# Substitutions in a minibinder against a DUF1573 protein

The binder covers a surface made mostly of loops on a bacterial DUF1573 domain-containing protein. Prolines and an isoleucine form a nonpolar patch there, bordered by glutamates, a lysine and small polar side chains. The binder is an 83-residue helical miniprotein.

Target sequence: MKKLFLTLSFVAAGLLAVAQEAETNPNAPAIEFEKDVIDYGTIEQGANGERVFVFKNTGKEPLIITSAKGSCGCTVPTPPKEPIAPGETGELKVKYDTKRIGPFTKSVTVNSNASNGTQQLRIKGTVKQKEEVKTSPEKEGQTSLLEQK

Starting binder: DERYAREIARRVMKYMGSRTLRALLEYYRNTGDPEDLRRLLEKVIKFFILRVLREEGKKLGDEEFEELERRVVEIFFEYFRQQ

A model of the two together, with the target as the first chain:
Amino acid sequence: MKKLFLTLSFVAAGLLAVAQEAETNPNAPAIEFEKDVIDYGTIEQGANGERVFVFKNTGKEPLIITSAKGSCGCTVPTPPKEPIAPGETGELKVKYDTKRIGPFTKSVTVNSNASNGTQQLRIKGTVKQKEEVKTSPEKEGQTSLLEQK
Amino acid sequence: DERYAREIARRVMKYMGSRTLRALLEYYRNTGDPEDLRRLLEKVIKFFILRVLREEGKKLGDEEFEELERRVVEIFFEYFRQQ
């Protein structure tokens, strides 16, 4: 028991020293996106809503994406689970809900261990409904199965 | 050796710095999948263990390295549980 407490104290003291050193780490990871905006253009309702932001770790230590969050539930990012090795590229997938008709501009906030801090990305575009208007409206209104989750 | 793993863990944490340790802690707190965290930790920790061993001019056999890595990962989990 006493040896265990001494071991824990030693580890705690080492962590404090590491925290101070990290403030001046010239090898720290850094994140650089190829593009920080993706324009979907004009797309039809239900079109493929997935796009990919490509980024690079420009530092000398592993880059870890800790979170990625869309500005609405309609914008869902999927960060990589793997660390990004120094000099390597990673991909951040983003899915927009293209069932939502109209113009959109949404943001994605990306947090990491990068020395250059939190990144802000944007997606934009316009979703248009199909032009088809039928004189028999019952078929268009009967597709309620798509609304269930 | 437990004492050696403890020493290596301290040096690894020292090289990682506060940003990487906070990122790992944040991941630990927010993950719903502990296997994904373990894989992330192993890769990040391996990077820094190799730096420490290189500084010592030391080479370990595959079995010794895997055991050291496993022990250091456990020490990181103990640290995160106390935060």

All structures and binding effects here come from computation, not from measurement. Each round modifies the running best, initially the starting binder, and is compared with it. Target residues are labelled as such, and all others belong to the binder.

## Round 1: F47→W

As for F47→W, the binder ends up binding worse in the prediction. F47, on helix 3, lies against target E61, P62 and P86, whereas tryptophan keeps only target P62. The larger ring probably fits this stretch of loop less well. F47 stays.

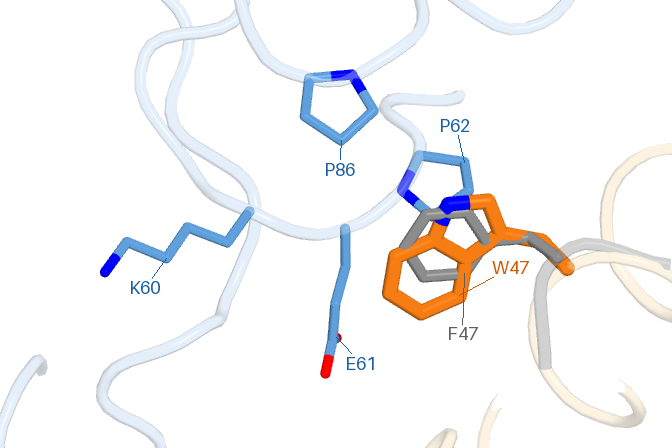
F47→W near target E61, P62 and P86, with the old side chain in gray, the new one in orange and target residues in blue. Throughout, dashed lines are the polar contacts of just the one model drawn; the description keeps to bonds found in a majority of the models.

## Round 2: Y27→F

When Y27→F is introduced, predicted binding improves. On helix 2, Y27 only grazes target I65 and K81, while phenylalanine rests against target K81. Removing the hydroxyl may let the ring settle along the lysine's hydrocarbon chain.

The binder also repositions: N30 gains a hydrogen bond to the backbone of target T66, K43 packs against target E82, and R19 leaves target S115. This design becomes the running best.

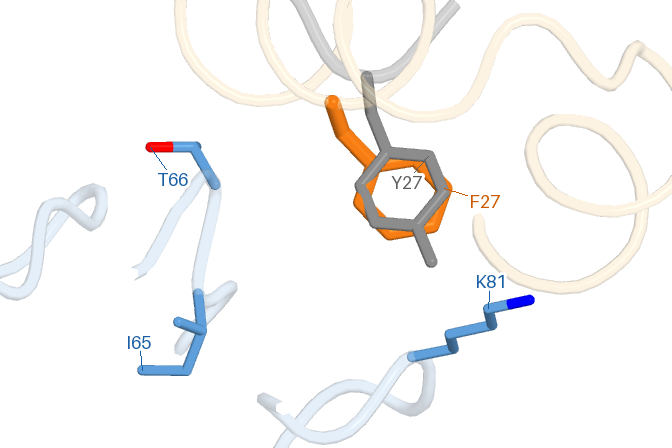
Y27→F near target I65, T66 and K81, with the old binder overlaid on the new pose.

## Round 3: R19→S + E26→N

R19→S + E26→N, compared with the running best, is predicted to reduce affinity. Both shorten side chains on helix 2. S19 hardly reaches target N113, where arginine packed, and N26 loses the glutamate's hydrogen bond and packing with target T66. The pose moves, breaking the F27 and N30 contacts. Lost reach is a plausible cause, though neither substitution is isolated. Both are dropped.

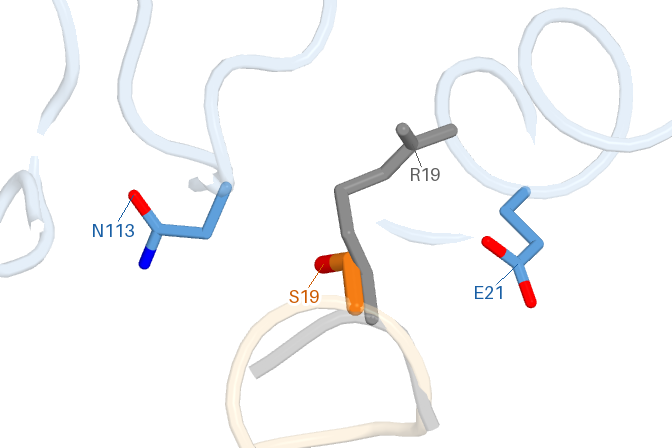
R19→S near target E21 and N113, with the old binder overlaid on the new pose.

## Round 4: A23→L

A23→L seems, in the model, to diminish affinity sharply. A23 on helix 2 sits against target N113, and leucine additionally reaches target T66 and S112. However, the binder shifts, E26 stops packing against target T66, and F27 and N30 lose their contacts. The extra bulk likely props the helix away from its partners, so alanine is kept.

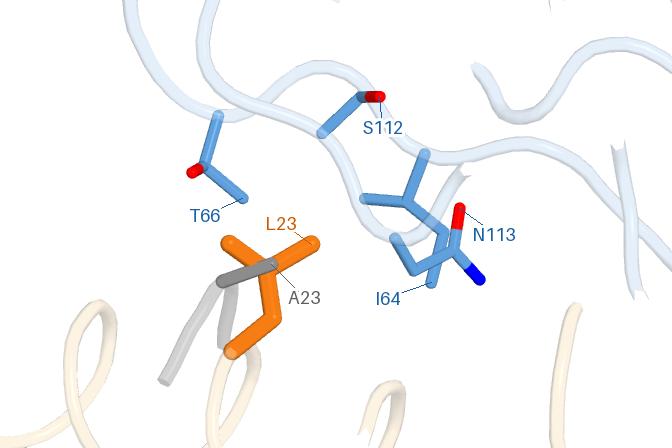
A23→L among target I64, T66, S112 and N113.

## Round 5: L40→Y

L40→Y leaves predicted binding essentially unchanged. L40 on helix 3 covers the nonpolar target I64 and P83, and tyrosine extends this to target K81 and E82. Meanwhile the pose changes and A23, F27 and N30 lose their contacts, so gains on one helix may be cancelled by losses on the other. L40 stays.

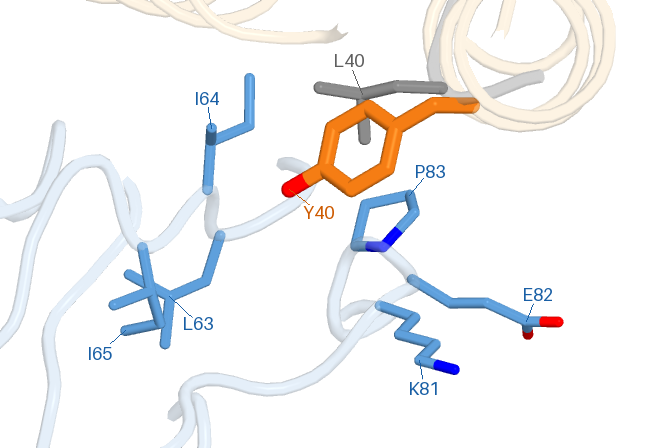
L40→Y beside target I64, K81, E82 and P83.

## Round 6: Y15→P + F48→K

With Y15→P + F48→K, the binder is predicted to bind far worse, and the model cannot place it reliably. Y15 on helix 1 only brushed target N25 and E61, while F48 on helix 3 lay against target E61 and P62. Proline could disrupt the helix, and lysine removes a flat packing surface, but their effects cannot be separated. Neither is kept.

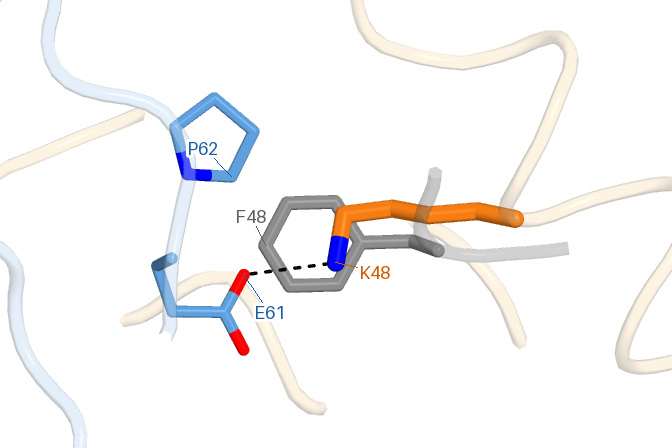
F48→K near target E61 and P62.

## Round 7: F48→Q

When F48→Q is introduced, predicted binding declines steeply, again without a dependable pose. Here the loss of F48 is enough by itself. A flexible polar side chain apparently cannot replace an aromatic ring against target P62 and the carbon chain of target E61. The substitution is discarded.

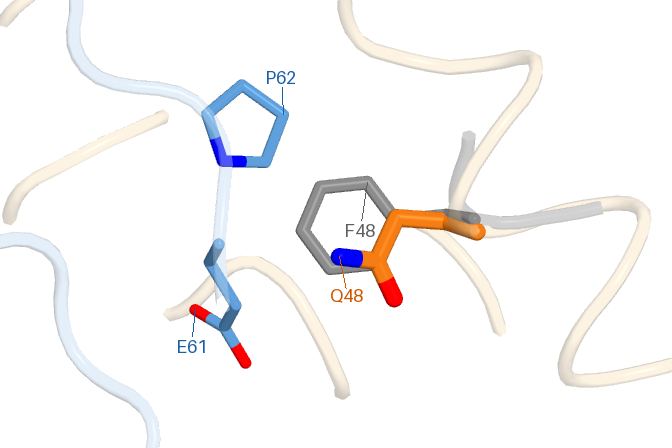
F48→Q near target E61 and P62, with the variant overlaid on the earlier design's pose.

## Round 8: R19→K + F47→Y

R19→K + F47→Y is predicted to reduce affinity relative to the running best. K19 still packs against target N113 and adds a hydrogen bond to the backbone of target A114. In a shifted pose, Y47 keeps target E61 and P62 and hydrogen-bonds to the backbone of target K60, but loses target P86. New hydrogen bonds must repay the cost of displacing water, and these may not offset the lost packing. The pair is dropped.

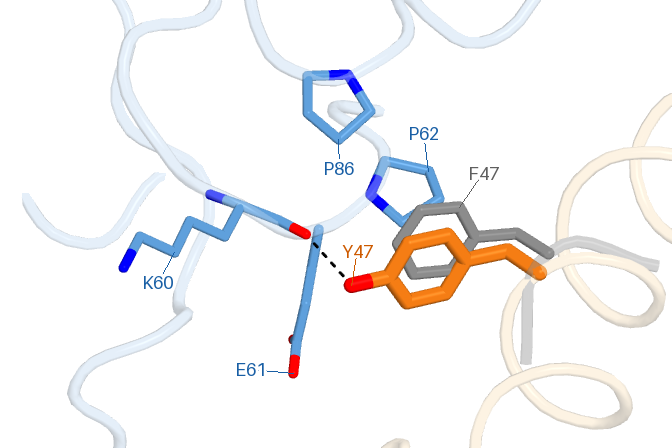
F47→Y near target K60, E61, P62 and P86.

## Round 9: K14→Y + L40→Y

K14→Y + L40→Y seems to leave modelled affinity intact. Position 14, on helix 1, makes no lasting target contact as either residue. Y40 repeats the trade of round 5, adding target K81 and E82 while A23, F27 and N30 disengage. The similar outcome suggests that K14→Y contributes little. Neither is carried forward.

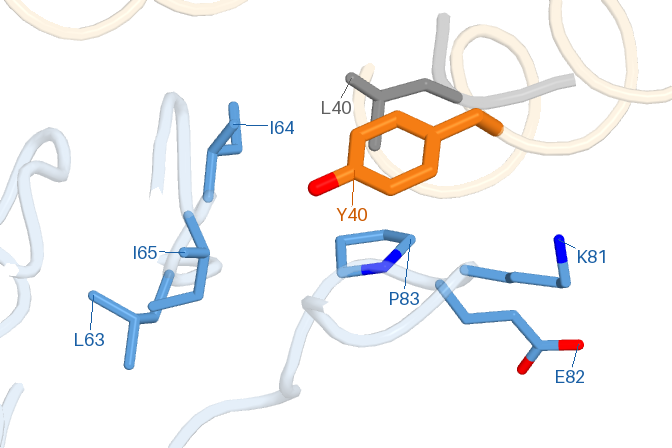
L40→Y alongside target I64, K81, E82 and P83.

## Round 10: F47→Y

F47→Y alone greatly weakens predicted binding. The pose shifts, and the ring leaves target E61 to lie against target P62, A85 and P86, without the hydrogen bond of round 8. The hydroxyl may be hard to accommodate here. The smaller loss in round 8 hints that R19→K partly compensates, although Y47 sits differently in the two models. F47 is retained.

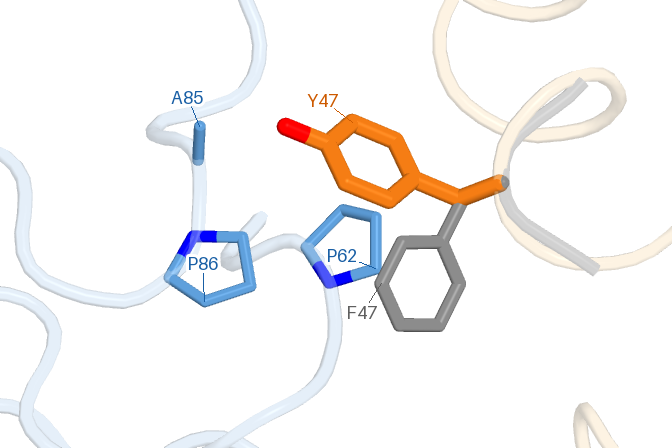
F47→Y near target P62, A85 and P86, with the old binder overlaid on the new pose.

## Round 11: F47→M

As for F47→M, the binder is expected to bind much worse. Methionine touches target P62 and A85 but gives up target E61 and P86. As the binder moves, R19 regains target S115 and D36 stops packing against target K81. Being nonpolar appears insufficient at this position, perhaps because prolines pack well against a flat ring. The substitution is rejected.

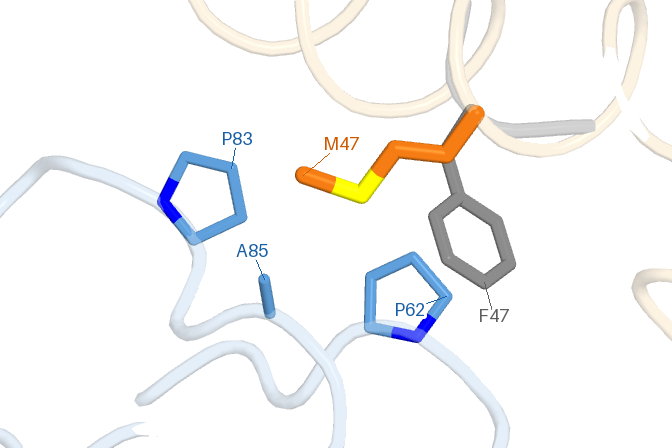
F47→M near target P62, P83 and A85, with the old binder overlaid on the new pose.

## Round 12: T20→L + E26→F

When T20→L + E26→F enters the running best, predicted binding falls sharply. L20 packs against target I64 and N113 but cannot make threonine's hydrogen bond to the latter. F26 likewise touches target T66 without the glutamate's hydrogen bond. The pose shifts, and A23, F27 and N30 lose their contacts. This polar edge seems poorly suited to bulky nonpolar groups, though either substitution could be responsible. Both are dropped.

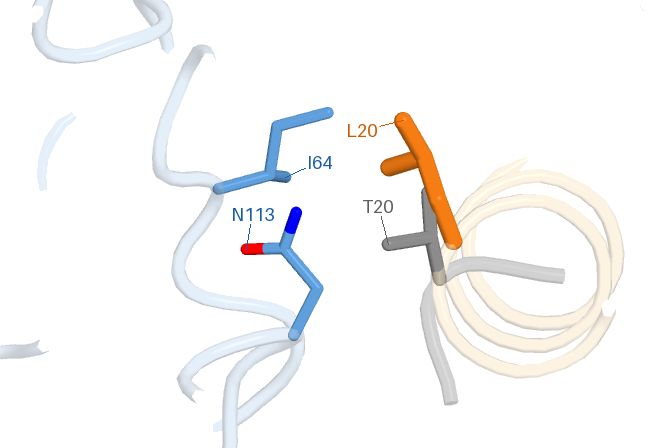
T20→L beside target I64 and N113.

## Round 13: F27→N + F48→E

F27→N + F48→E, compared with the running best, is predicted to reduce affinity greatly. N27 no longer holds target K81, and E48 replaces ring packing with a negative charge near target E61, which should repel it.

The rearranged binder gains a salt bridge from R39 to target E82, plus packing of R19 against target S115 and V44 against target P62. It loses the N30 hydrogen bond and D36's packing and salt bridge with target K81. The damage cannot be assigned to one substitution, and neither is kept.

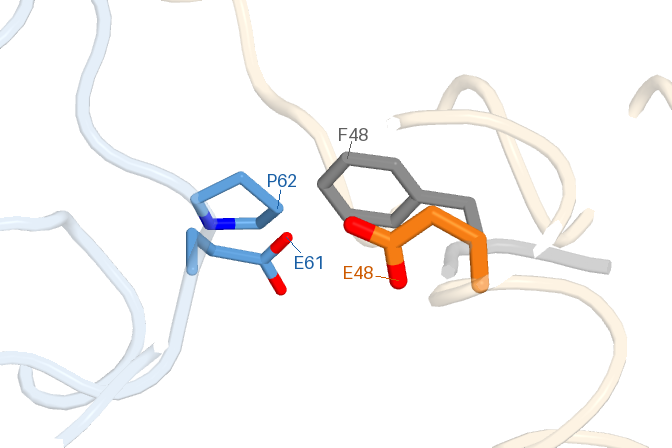
F48→E near target E61 and P62.

## Round 14: F48→K + R51→K

F48→K + R51→K seems to diminish computed affinity severely, and no trustworthy pose emerges. In the running best, F48 packs against target E61 and P62, and R51, a turn along helix 3, forms a salt bridge with target E61. Lysines could in principle pair with that glutamate, yet they do not rescue the interface. Losing the ring may suffice, as in round 7, so the effect of R51→K remains unknown. Both are discarded.

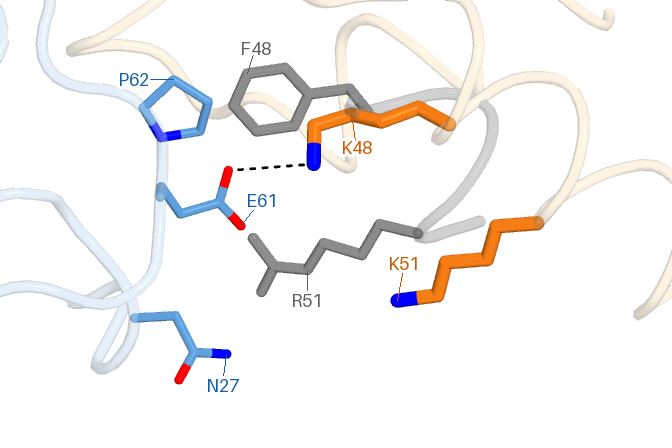
F48→K + R51→K near target N27, E61 and P62.

## Round 15: F47→I + E55→P

F47→I + E55→P weakens predicted binding. The shorter, branched I47 keeps only target P62. With the pose altered, V44 gains target P62 and L40 loses target I64. Position 55 has no persistent target contact before or after, but proline could distort helix 3, so both substitutions may contribute. Neither is adopted.

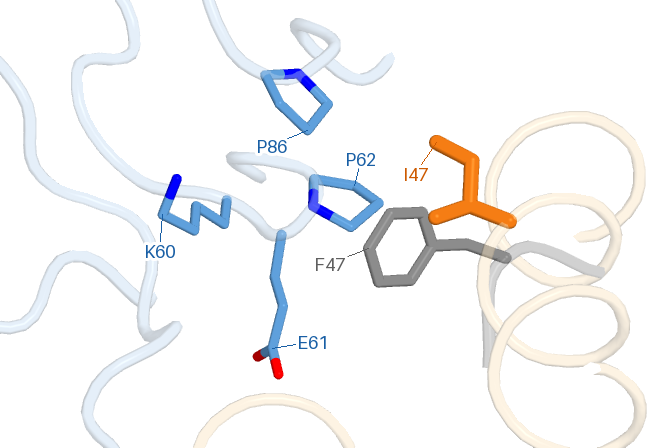
F47→I near target K60, E61, P62 and P86.

## Round 16: F48→Y + Y79→F

With F48→Y + Y79→F, the binder ends up with better predicted binding. Y48 preserves the ring packing against target E61 and P62 and adds a hydrogen bond to that glutamate. On helix 4, where Y79 had no stable contact, F79 meets the nonpolar V11 in the target's N-terminal helix. The pose adjusts, and K43 stops packing against target E82. Either substitution could explain the gain, and both enter the new running best.

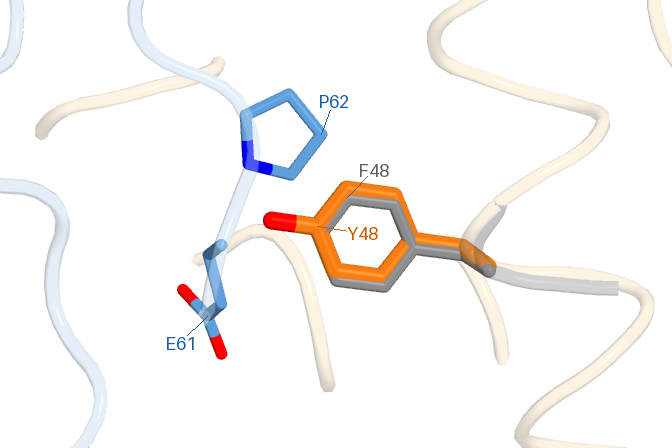
F48→Y near target E61 and P62, with the old binder overlaid on the new pose.

## Round 17: M16→V

When M16→V is introduced, modelled binding declines. Neither side chain at this helix 1 position makes steady contact with the target, so the contacts offer no explanation. Valine's low helix propensity is one possible factor. M16 stays.

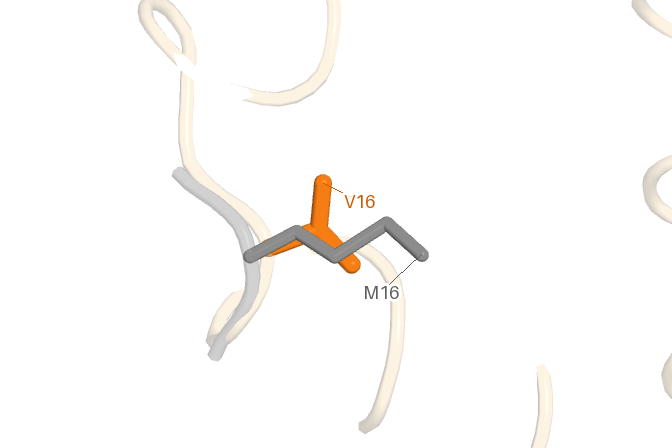
M16→V, with no target residue close enough to be drawn.

## Round 18: S18→L

S18→L is predicted to preserve the affinity of the running best. S18 on helix 2 packs against target V18, while leucine only skims it. The larger nonpolar side chain apparently finds nothing more to cover, and serine is kept.

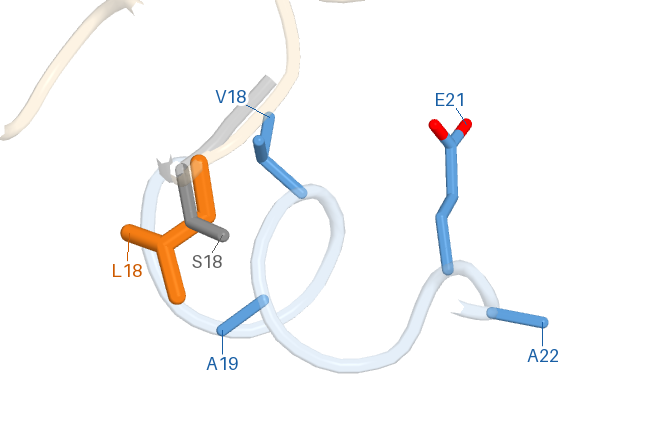
S18→L near target V18, A19, E21 and A22.

## The final design

The best design overall comes from round 16 and carries Y27→F + F48→Y + Y79→F. It is predicted to bind far better than the starting binder, with a confidently modelled interface.

Final binder: DERYAREIARRVMKYMGSRTLRALLEFYRNTGDPEDLRRLLEKVIKFYILRVLREEGKKLGDEEFEELERRVVEIFFEFFRQQ

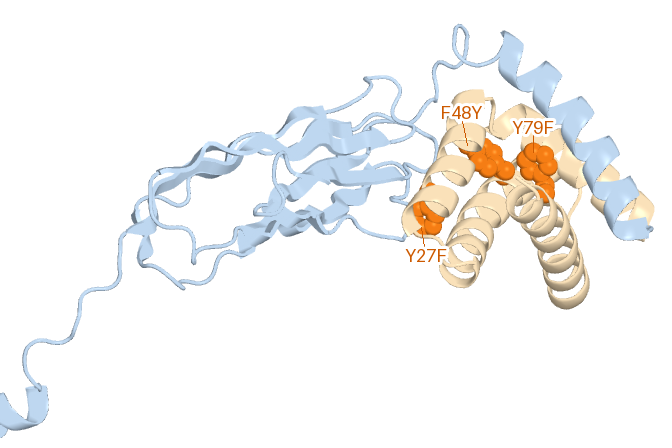
The final complex, with the target in pale blue, the binder in pale orange and the side chains that differ from the start as orange spheres.

## What this target wants from a binder

The predictions favor aromatic rings on helix 3 against the loop containing target E61 and P62. Position 47 does best as phenylalanine, which spans both residues and target P86. Position 48 suits phenylalanine or tyrosine, with R51 nearby pairing with target E61. Nonpolar L24, L40 and V44 cover target I64, the latter two also covering target P83, while D36 and K43 form salt bridges with target K81 and E82.

On helix 2, the predictions favor a small residue at 23, phenylalanine at 27 against target K81, and polar side chains around them. R19 and T20 engage target N113, and E26 and N30 engage target T66. The final model also places A9, M13, F76 and F79 against the target's nonpolar N-terminal helix, though their individual contributions are untested.

The changes to avoid, by these predictions, are replacing F47, removing the ring at 48, enlarging A23, and exchanging T20 and E26 together for bulky nonpolar residues. Extra contacts at one position bring no predicted gain in the variants where F27 and N30 lose theirs.